# Shaping a minibinder for a plant phosphatase-domain protein

The target is a phosphotyrosine protein phosphatase I domain-containing protein from Mesangiospermae: MREEEVCDVVVGFEMAETTTFLSNRYWVLRHGKSIPNERGIIVSSMENGTRQEYQLAPEGVSQAQLAGQLFQKVLEENHIPIENVCICYSPFSRTTHTAQVVASVLNVQFEGAQCKVMENLRERSFGPSYELLSHDKYHDIWALDEKDPFTKPEGGESVNDVACRLAEALATLESQFQGIQLQ

The starting design is a 70-residue minibinder: DPEDLVVDITDAVPELLEIPANRKEKVSAKKKRKALRRFATGKDDDDDDDDDDDDEDPVLLVVPKKKKKQ

A model of the two together, with the target as the first chain:
């Protein structure tokens, strides 16, 4: 039956035309407040984002602990065994640190098969000209982005570049879990 | 706010998977950035996140719904 193909424009922009089907359930958990967040600076490069000095601030660790506890309740309410959970995170220290804290709360081995690093989940790179500068500088880029989603800050990524690699990451996860089972 | 720390985004994934297929459409970067931010945070506000508005690298929690037989 093709009821979902009614093509009702009111249901957001043309999602009725998608042939993609979901086989997985997804939750997002924001990373905890990072040291760069407290300083109000941009950390978006692979070189800086992976540095331990840009990990979670103490408040961020507490936030990640609470998020892990809340997700534990979600699992209980939905009757989901912890063995079915995969934790996917970017290599940036703020995200890795958050995933480590969450894994600890859930009693999941961070170095085990349930935790997967995915570079394509990382934040947009704004290029060397913006790296470590004040968050106020985002407005300069966003003004250009409004005119053209292919605008790239020098040495960085466009909004379109990020959208494409996130879609690739989600497609990989959809394909991987549909066709692969632990033997 | 504790309710915002872990957000089910399963219903947003089809929209995110469509972004590459819509390369020819001239969708504003603001709209694409809003969709990416919803993916990263589960929120659809675009004006209230000045304390971490550069954070589009979330931890993603995936629960496979069904396993394909080999």
């Amino acid at each position: 039956m093709r009821e979902e193909e009614v093509c009702d424009v009111v249901v957001g922009f043309e999602m009725a035309e998608t042939t993609t089907f979901l086989s997985n359930r997804y939750w997002v958990l924001r990373h905890g407040k990072s040291i760069p967040n407290e300083r109000g600076i941009i950390v978006s490069s692979m070189e800086n984002g992976t540095r331990q000095e840009y990990q979670l601030a103490p408040e961020g660790v507490s936030q990640a602990q609470l998020a892990g506890q809340l997700f534990q309740k979600v699992l209980e309410e939905n009757h989901i065994p912890i063995e079915n959970v995969c934790i996917c995170y970017s290599p940036f220290s703020r995200t890795t640190h958050t995933a480590q804290v969450v894994a600890s709360v859930l009693n999941v081995q961070f170095e085990g098969a349930q935790c997967k690093v995915m570079e394509n989940l990382r934040e947009r790179s704004f290029g060397p000209s913006y790296e470590l500068l004040s968050h106020d500088k985002y407005h300069d880029i966003w003004a250009l982005d409004e005119k053209d989603p292919f605008t790239k800050p020098e040495g960085g990524e466009s909004v379109n570049d990020v959208a494409c690699r996130l879609a690739e990451a989600l497609a990989t996860l959809e394909s991987q879990f549909q066709g692969i089972q632990l033997q | 706010d504790p309710e915002d720390l872990v957000v089910d985004i399963t219903d947003a994934v089809p929209e995110l998977l469509e972004i590459p297929a819509n390369r020819k459409e001239k969708v504003s970067a603001k709209k694409k950035r809003k969709a990416l931010r919803r993916f990263a945070t589960g929120k659809d506000d675009d004006d209230d996140d000045d304390d971490d508005d550069d954070d589009e690298d979330p931890v993603l929690l995936v629960v496979p719904k069904k396993k394909k037989k080999q």

In the starting model, two binder strands pair with the target's strands around Arg25 to Leu29 and Cys86 to Cys88. The binder's helices cover a largely nonpolar target surface including Ala163, Leu166 and Leu170, while an acidic binder loop lies near the target's His31 and Arg94. All structures and outcomes here come from computation, not from measurement.

## Round 1

What do p.Ile19Leu and p.Val63Glu do to the starting binder?

Result: The pair is predicted to be tolerated, and the start remains the running best. In the first helix, Leu19 meets target Ala163 as isoleucine does. In the second strand, Glu63 keeps the backbone bond to target Arg25 and touches Trp27 and Ile80, though no longer Val85.

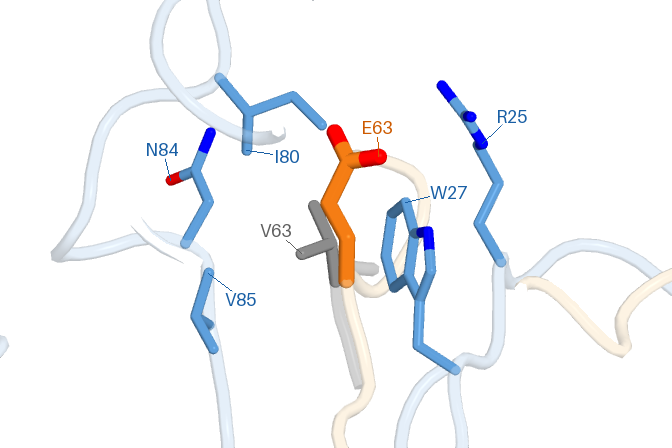
Position 63 is shown for p.Val63Glu, with valine gray, glutamate orange and target residues including Trp27, Ile80 and Val85 blue. The close-ups each come from a single predicted structure, whose polar contacts are dashed; the discussion ignores those that don't recur across predictions.

## Round 2

Does the loop mutation p.Thr10Asn matter?

Result: Predicted binding is about the same, so it is not kept. Asn10 still touches target Arg25 and hydrogen-bonds to the Tyr26 backbone, although the bond between the two main chains there disappears.

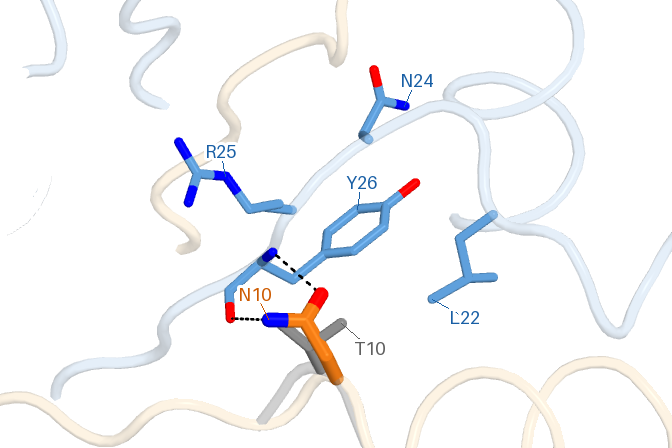
The p.Thr10Asn site lies beside target Arg25 and Tyr26.

## Round 3

What follows from p.Lys65Gln, just past the second strand?

Result: It is predicted to strengthen binding and joins the running best. Gln65 keeps lysine's contacts with target Ser23 and Asn24, reaches Arg25, and adds hydrogen bonds to the backbones of Leu22 and Asn24. An amide can both donate and accept hydrogen bonds, which probably suits this stretch of backbone.

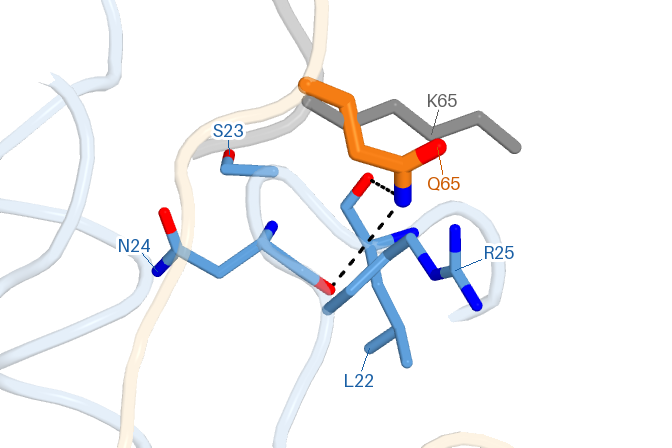
Target Leu22, Ser23, Asn24 and Arg25 appear with p.Lys65Gln.

## Round 4

How does the first strand take p.Asp8Glu?

Result: The mutation is predicted to be severely damaging and is dropped. Asp8 forms a salt bridge with target Arg25 and rests against Trp27. The variant cannot be placed reliably on the target, so no contacts explain the cost of the longer acid.

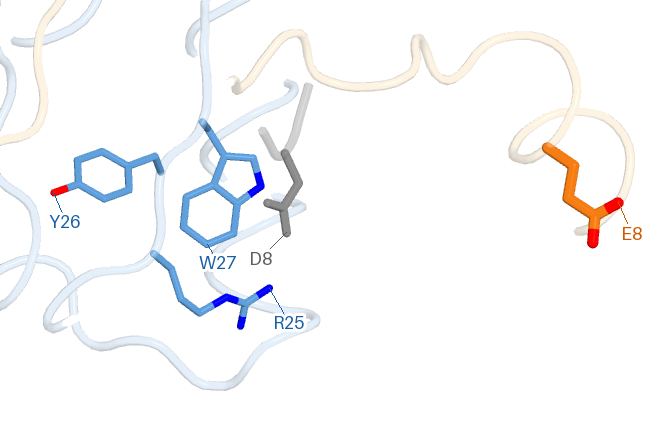
The p.Asp8Glu variant is laid onto the earlier pose, by target Arg25 and Trp27.

## Round 5

What if p.Asp8Gln and p.Asp55Trp each remove a negative charge?

Result: Together they are predicted to weaken binding, and neither stays. Gln8 still touches target Trp27 but lacks the Arg25 salt bridge. In the acidic loop, Trp55 touches only target Glu123, giving up aspartate's salt bridge to Arg94 and hydrogen bonds to His31, Asn37 and Tyr138. Either mutation could be responsible.

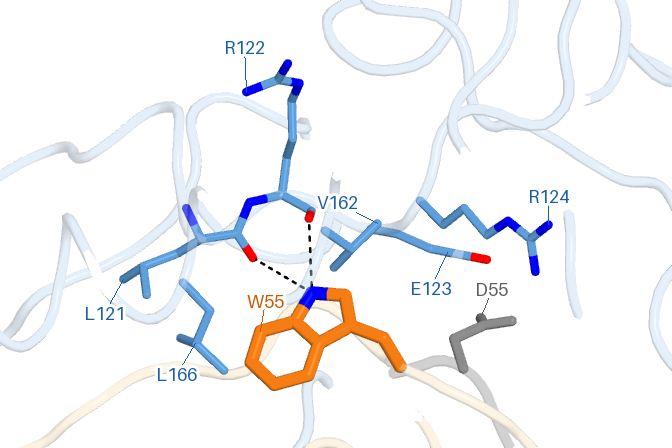
With the old binder laid onto the new pose, p.Asp55Trp appears near target Arg122 and Glu123.

## Round 6

How do the conservative mutations p.Leu36Ile and p.Asp52Glu fare?

Result: This pair is predicted to be advantageous, and both carry forward. In the second helix, Ile36 covers target Val162, Ala163 and Leu166, just as leucine does. Loop residue 52 loses a faint contact with target Trp142. These contacts do not explain the gain, and neither mutation can be credited alone.

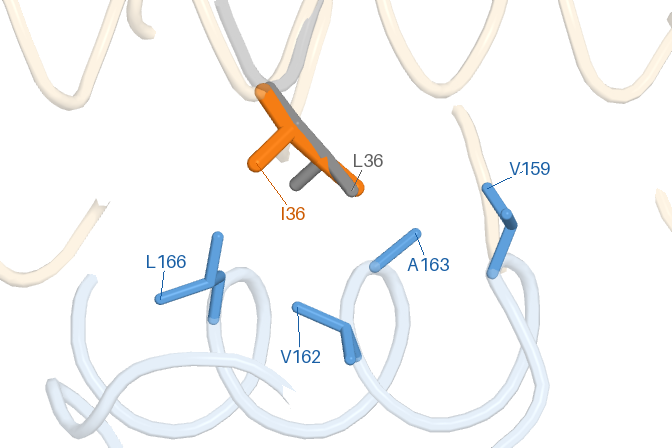
Target Val162, Ala163 and Leu166 are drawn around p.Leu36Ile.

## Round 7

What happens with p.Leu17Val and p.Ala21Arg in the first helix?

Result: They are predicted to weaken binding greatly and are discarded. Leu17 lies against target Met15, Leu170 and Ala171, whereas Ala21 has no consistent partner. Valine is shorter and less suited to helices, a plausible cause, but the variant has no dependable placement and arginine may contribute.

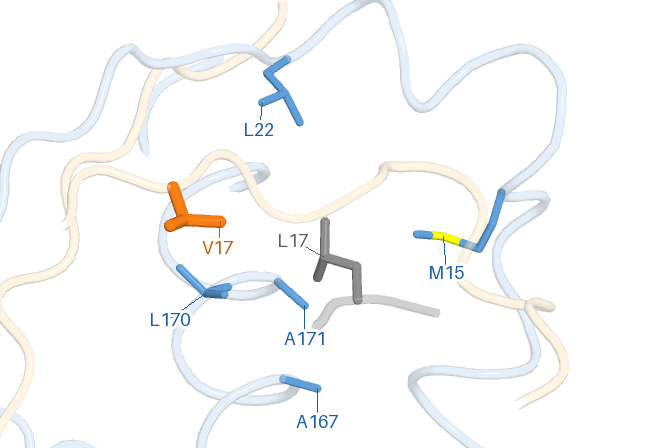
The p.Leu17Val variant is overlaid on the earlier pose, near target Met15, Leu170 and Ala171.

## Round 8

What comes of combining p.Leu5Ala with p.Val62Ile?

Result: The combination is predicted to be highly damaging, leaving the running best unchanged. Loop residue Leu5 meets target Leu66, Ala67 and Leu70, while strand residue Val62 sits among Asn24, Tyr26 and Phe177. Lost nonpolar contact or crowding could be at fault, but the variant's position is too uncertain to tell.

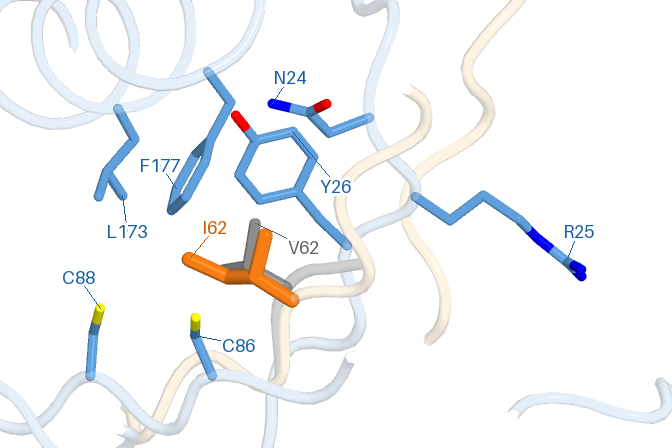
The view of p.Val62Ile includes target Asn24, Tyr26 and Phe177.

## Round 9

How does p.Thr10Asn behave alongside p.Pro20Val?

Result: The two are predicted to strengthen binding and enter the running best. Asn10 behaves as before. Val20 keeps proline's contact with target Ala167 and trades Cys7 and Val10 for Ala163 and Cys164. It also gives the first helix a backbone NH that proline lacks. Since p.Thr10Asn alone is neutral in an earlier design, valine is the likelier contributor.

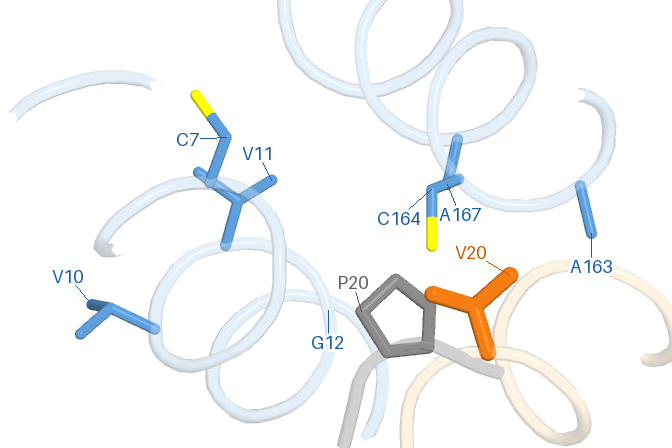
Target Ala163, Cys164 and Ala167 flank p.Pro20Val.

## Round 10

What does trimming the second strand with p.Val63Ala do?

Result: It is predicted to be tolerated, but is not adopted. Alanine loses valine's contacts with target Trp27, Ile80 and Val85 while retaining the backbone bond to Arg25. As with glutamate, strand pairing seems to matter more here than the side chain.

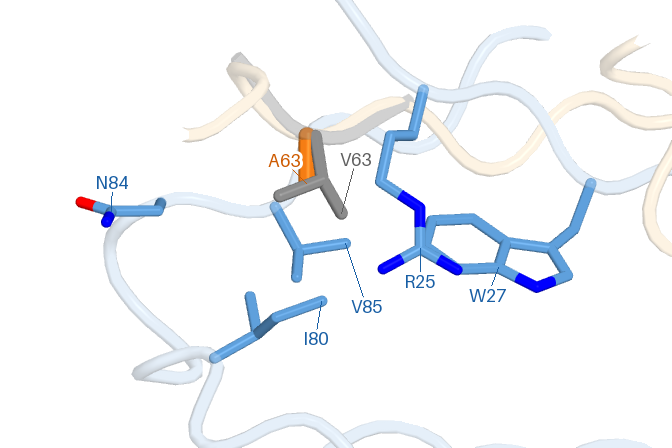
The p.Val63Ala site is shown with target Trp27, Ile80 and Val85.

## Round 11

What about p.Asp8Glu together with p.Glu56Leu?

Result: Little change in binding is predicted, and the running best stands. Asp8 now only grazes the target, whereas Glu8 makes the Arg25 salt bridge and touches Trp27. Loop residue 56 gains a backbone hydrogen bond to target Glu123. The contrast with round 4 may reflect the partner mutation or the intervening changes.

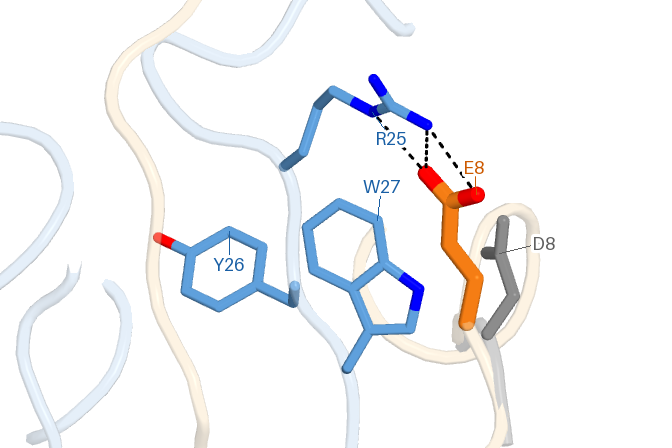
Target Arg25, Tyr26 and Trp27 accompany p.Asp8Glu.

## Round 12

How does the second strand respond to p.Val59Ile with p.Val63Ala?

Result: The pair is predicted to be tolerated and is set aside. Ile59 adds target His31 to valine's contacts with Leu29, Thr95 and Thr98, while Ala63 again sheds its side-chain contacts. Both retain their backbone bonds, which may explain the steady outcome.

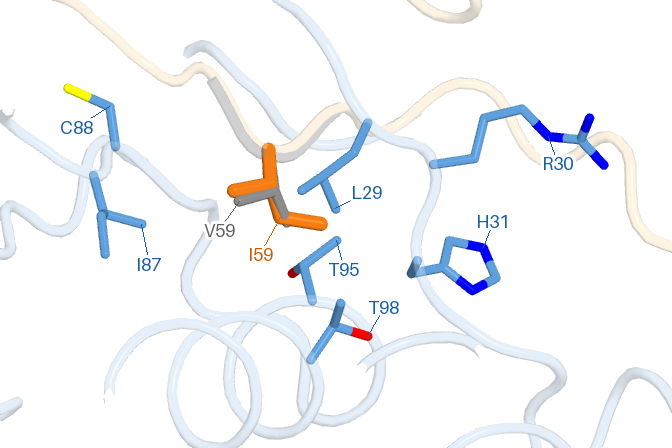
The close-up places p.Val59Ile among target Leu29, His31, Thr95 and Thr98.

## Round 13

Do p.Asp53Pro and p.Leu61Val shift the balance?

Result: Their predicted effect is neutral, so neither is retained. Pro53 gives a previously unengaged loop position contacts with target His135 and Tyr138. In the strand, Val61 keeps target Leu29, Phe71 and the backbone bond to Trp27, but loses packing against Trp27 and Ile87. Gain and loss may offset each other.

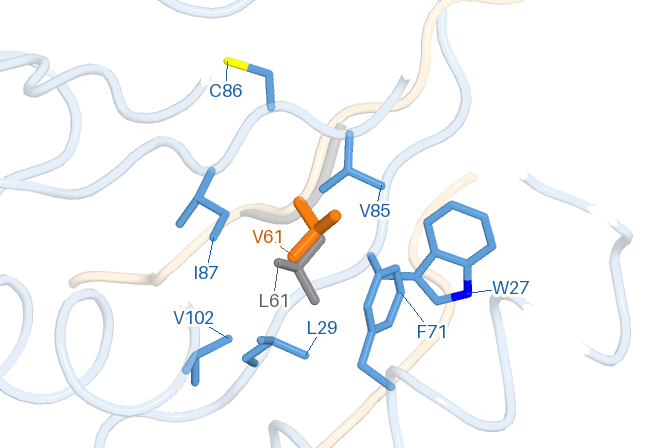
Target Trp27, Leu29, Phe71 and Ile87 surround p.Leu61Val.

## Round 14

What is the effect of p.Asp54Leu with p.Leu61Lys?

Result: They are predicted to weaken binding sharply and are rejected. Loop residue 54 touches target Tyr138 either way. Lys61 loses the backbone bond to target Trp27 and contact with Leu29 and Phe71, only brushing Trp27 and Ile87. A charge in this nonpolar pocket is the likely problem, though it is not tested alone.

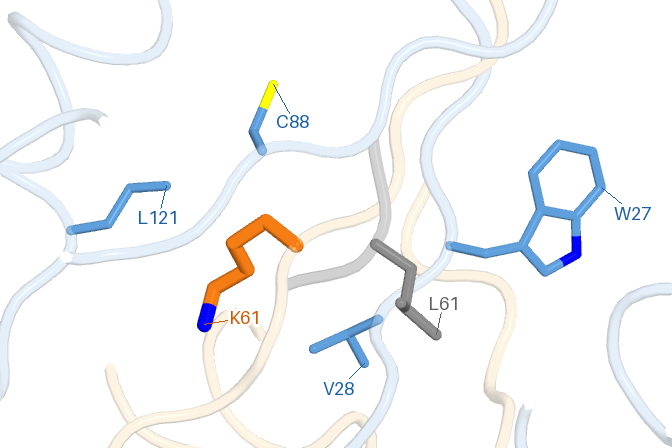
For p.Leu61Lys, the old binder is laid onto the new pose, beside target Trp27, Val28 and Cys88.

## Round 15

Does adding a hydroxyl to the first strand with p.Val7Thr make a difference?

Result: The mutation is predicted to be tolerated, without displacing the running best. Both residues engage target Val28 through a backbone hydrogen bond, which needs no particular side chain.

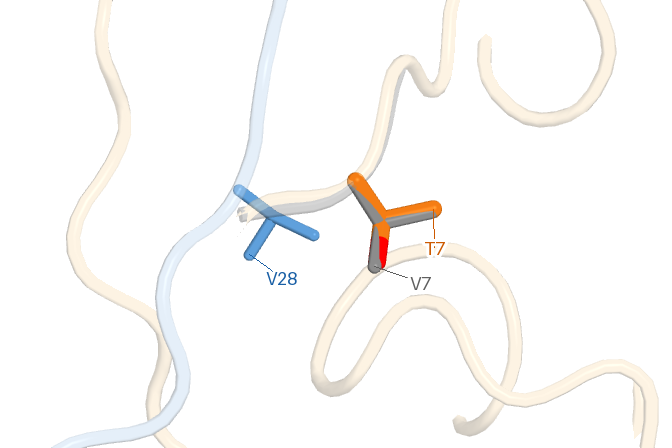
Target Val28 is drawn beside p.Val7Thr.

## Round 16

What if p.Val7Ser accompanies p.Glu56Leu?

Result: Predicted binding holds level, and neither carries forward. Ser7 preserves the bond to target Val28, again suggesting a backbone role. Leu56 replaces glutamate's glancing contacts with a backbone hydrogen bond to target Glu123, with no evident benefit.

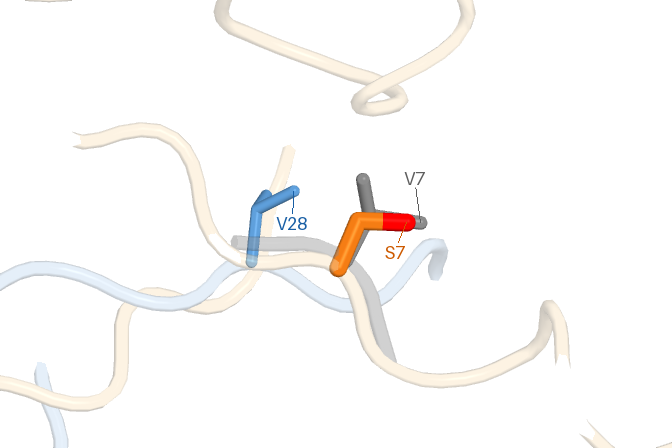
The p.Val7Ser site appears next to target Val28.

## Round 17

How do the aromatic mutations p.Phe39Tyr and p.Pro64Phe fare?

Result: Jointly they are predicted to be very damaging and are not kept. In the second helix, Tyr39 retains target Leu166 and Leu170 but loses Leu121. Strand residue Phe64 keeps target Phe177 and adds contact and a backbone bond with Asn84. A hydroxyl in nonpolar surroundings or the loss of proline's rigidity could be costly, but the two cannot be separated.

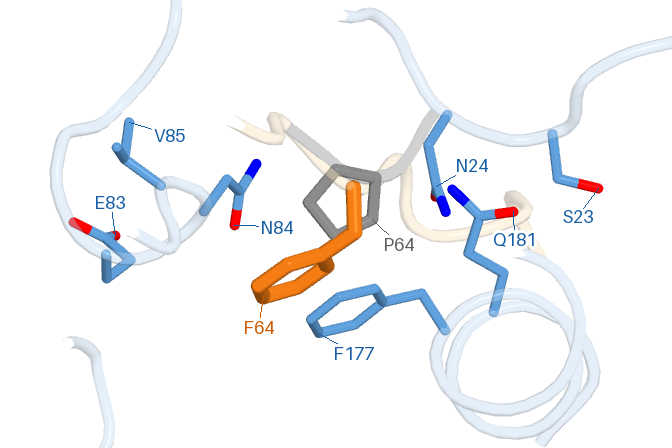
Target Asn84 and Phe177 are shown with p.Pro64Phe.

## The overall best design

The running best from round 9 carries p.Thr10Asn, p.Pro20Val, p.Leu36Ile, p.Asp52Glu and p.Lys65Gln. Together they are predicted to strengthen binding greatly over the start, with moderate confidence in the modelled interface.

Its sequence is: DPEDLVVDINDAVPELLEIVANRKEKVSAKKKRKAIRRFATGKDDDDDDDDEDDDEDPVLLVVPQKKKKQ

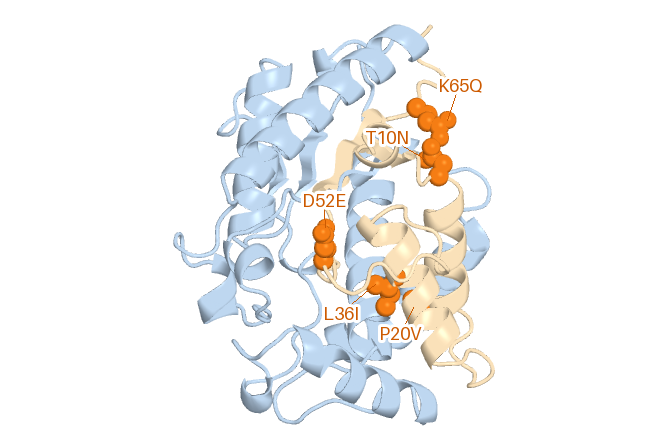
The whole final complex shows the target in pale blue, the binder in pale orange and the mutated side chains as orange spheres.

## What this target wants

The predictions favor a binder that pairs with the target's strands through the backbones of residues 7, 9 and 59 to 63. Position 61 favors a nonpolar side chain facing target Leu29 and Phe71, whereas 7 and 63 accept smaller or polar ones. Binder Leu17, Val20, Ile36 and Phe39 supply nonpolar cover for the target helix from Val162 to Leu170, and Leu5 covers target Leu66 and Leu70.

At the polar edges, the models favor glutamine at 65 for bonding to the target backbone, and probably aspartate at 55 opposite target Arg94. Glutamate at 8 is a risk that depends on context. The predictions also caution against lysine at 61, tryptophan at 55, shorter side chains at 5 and 17, and larger ones at 39, 62 and 64, although each of these warnings rests on a pair of mutations.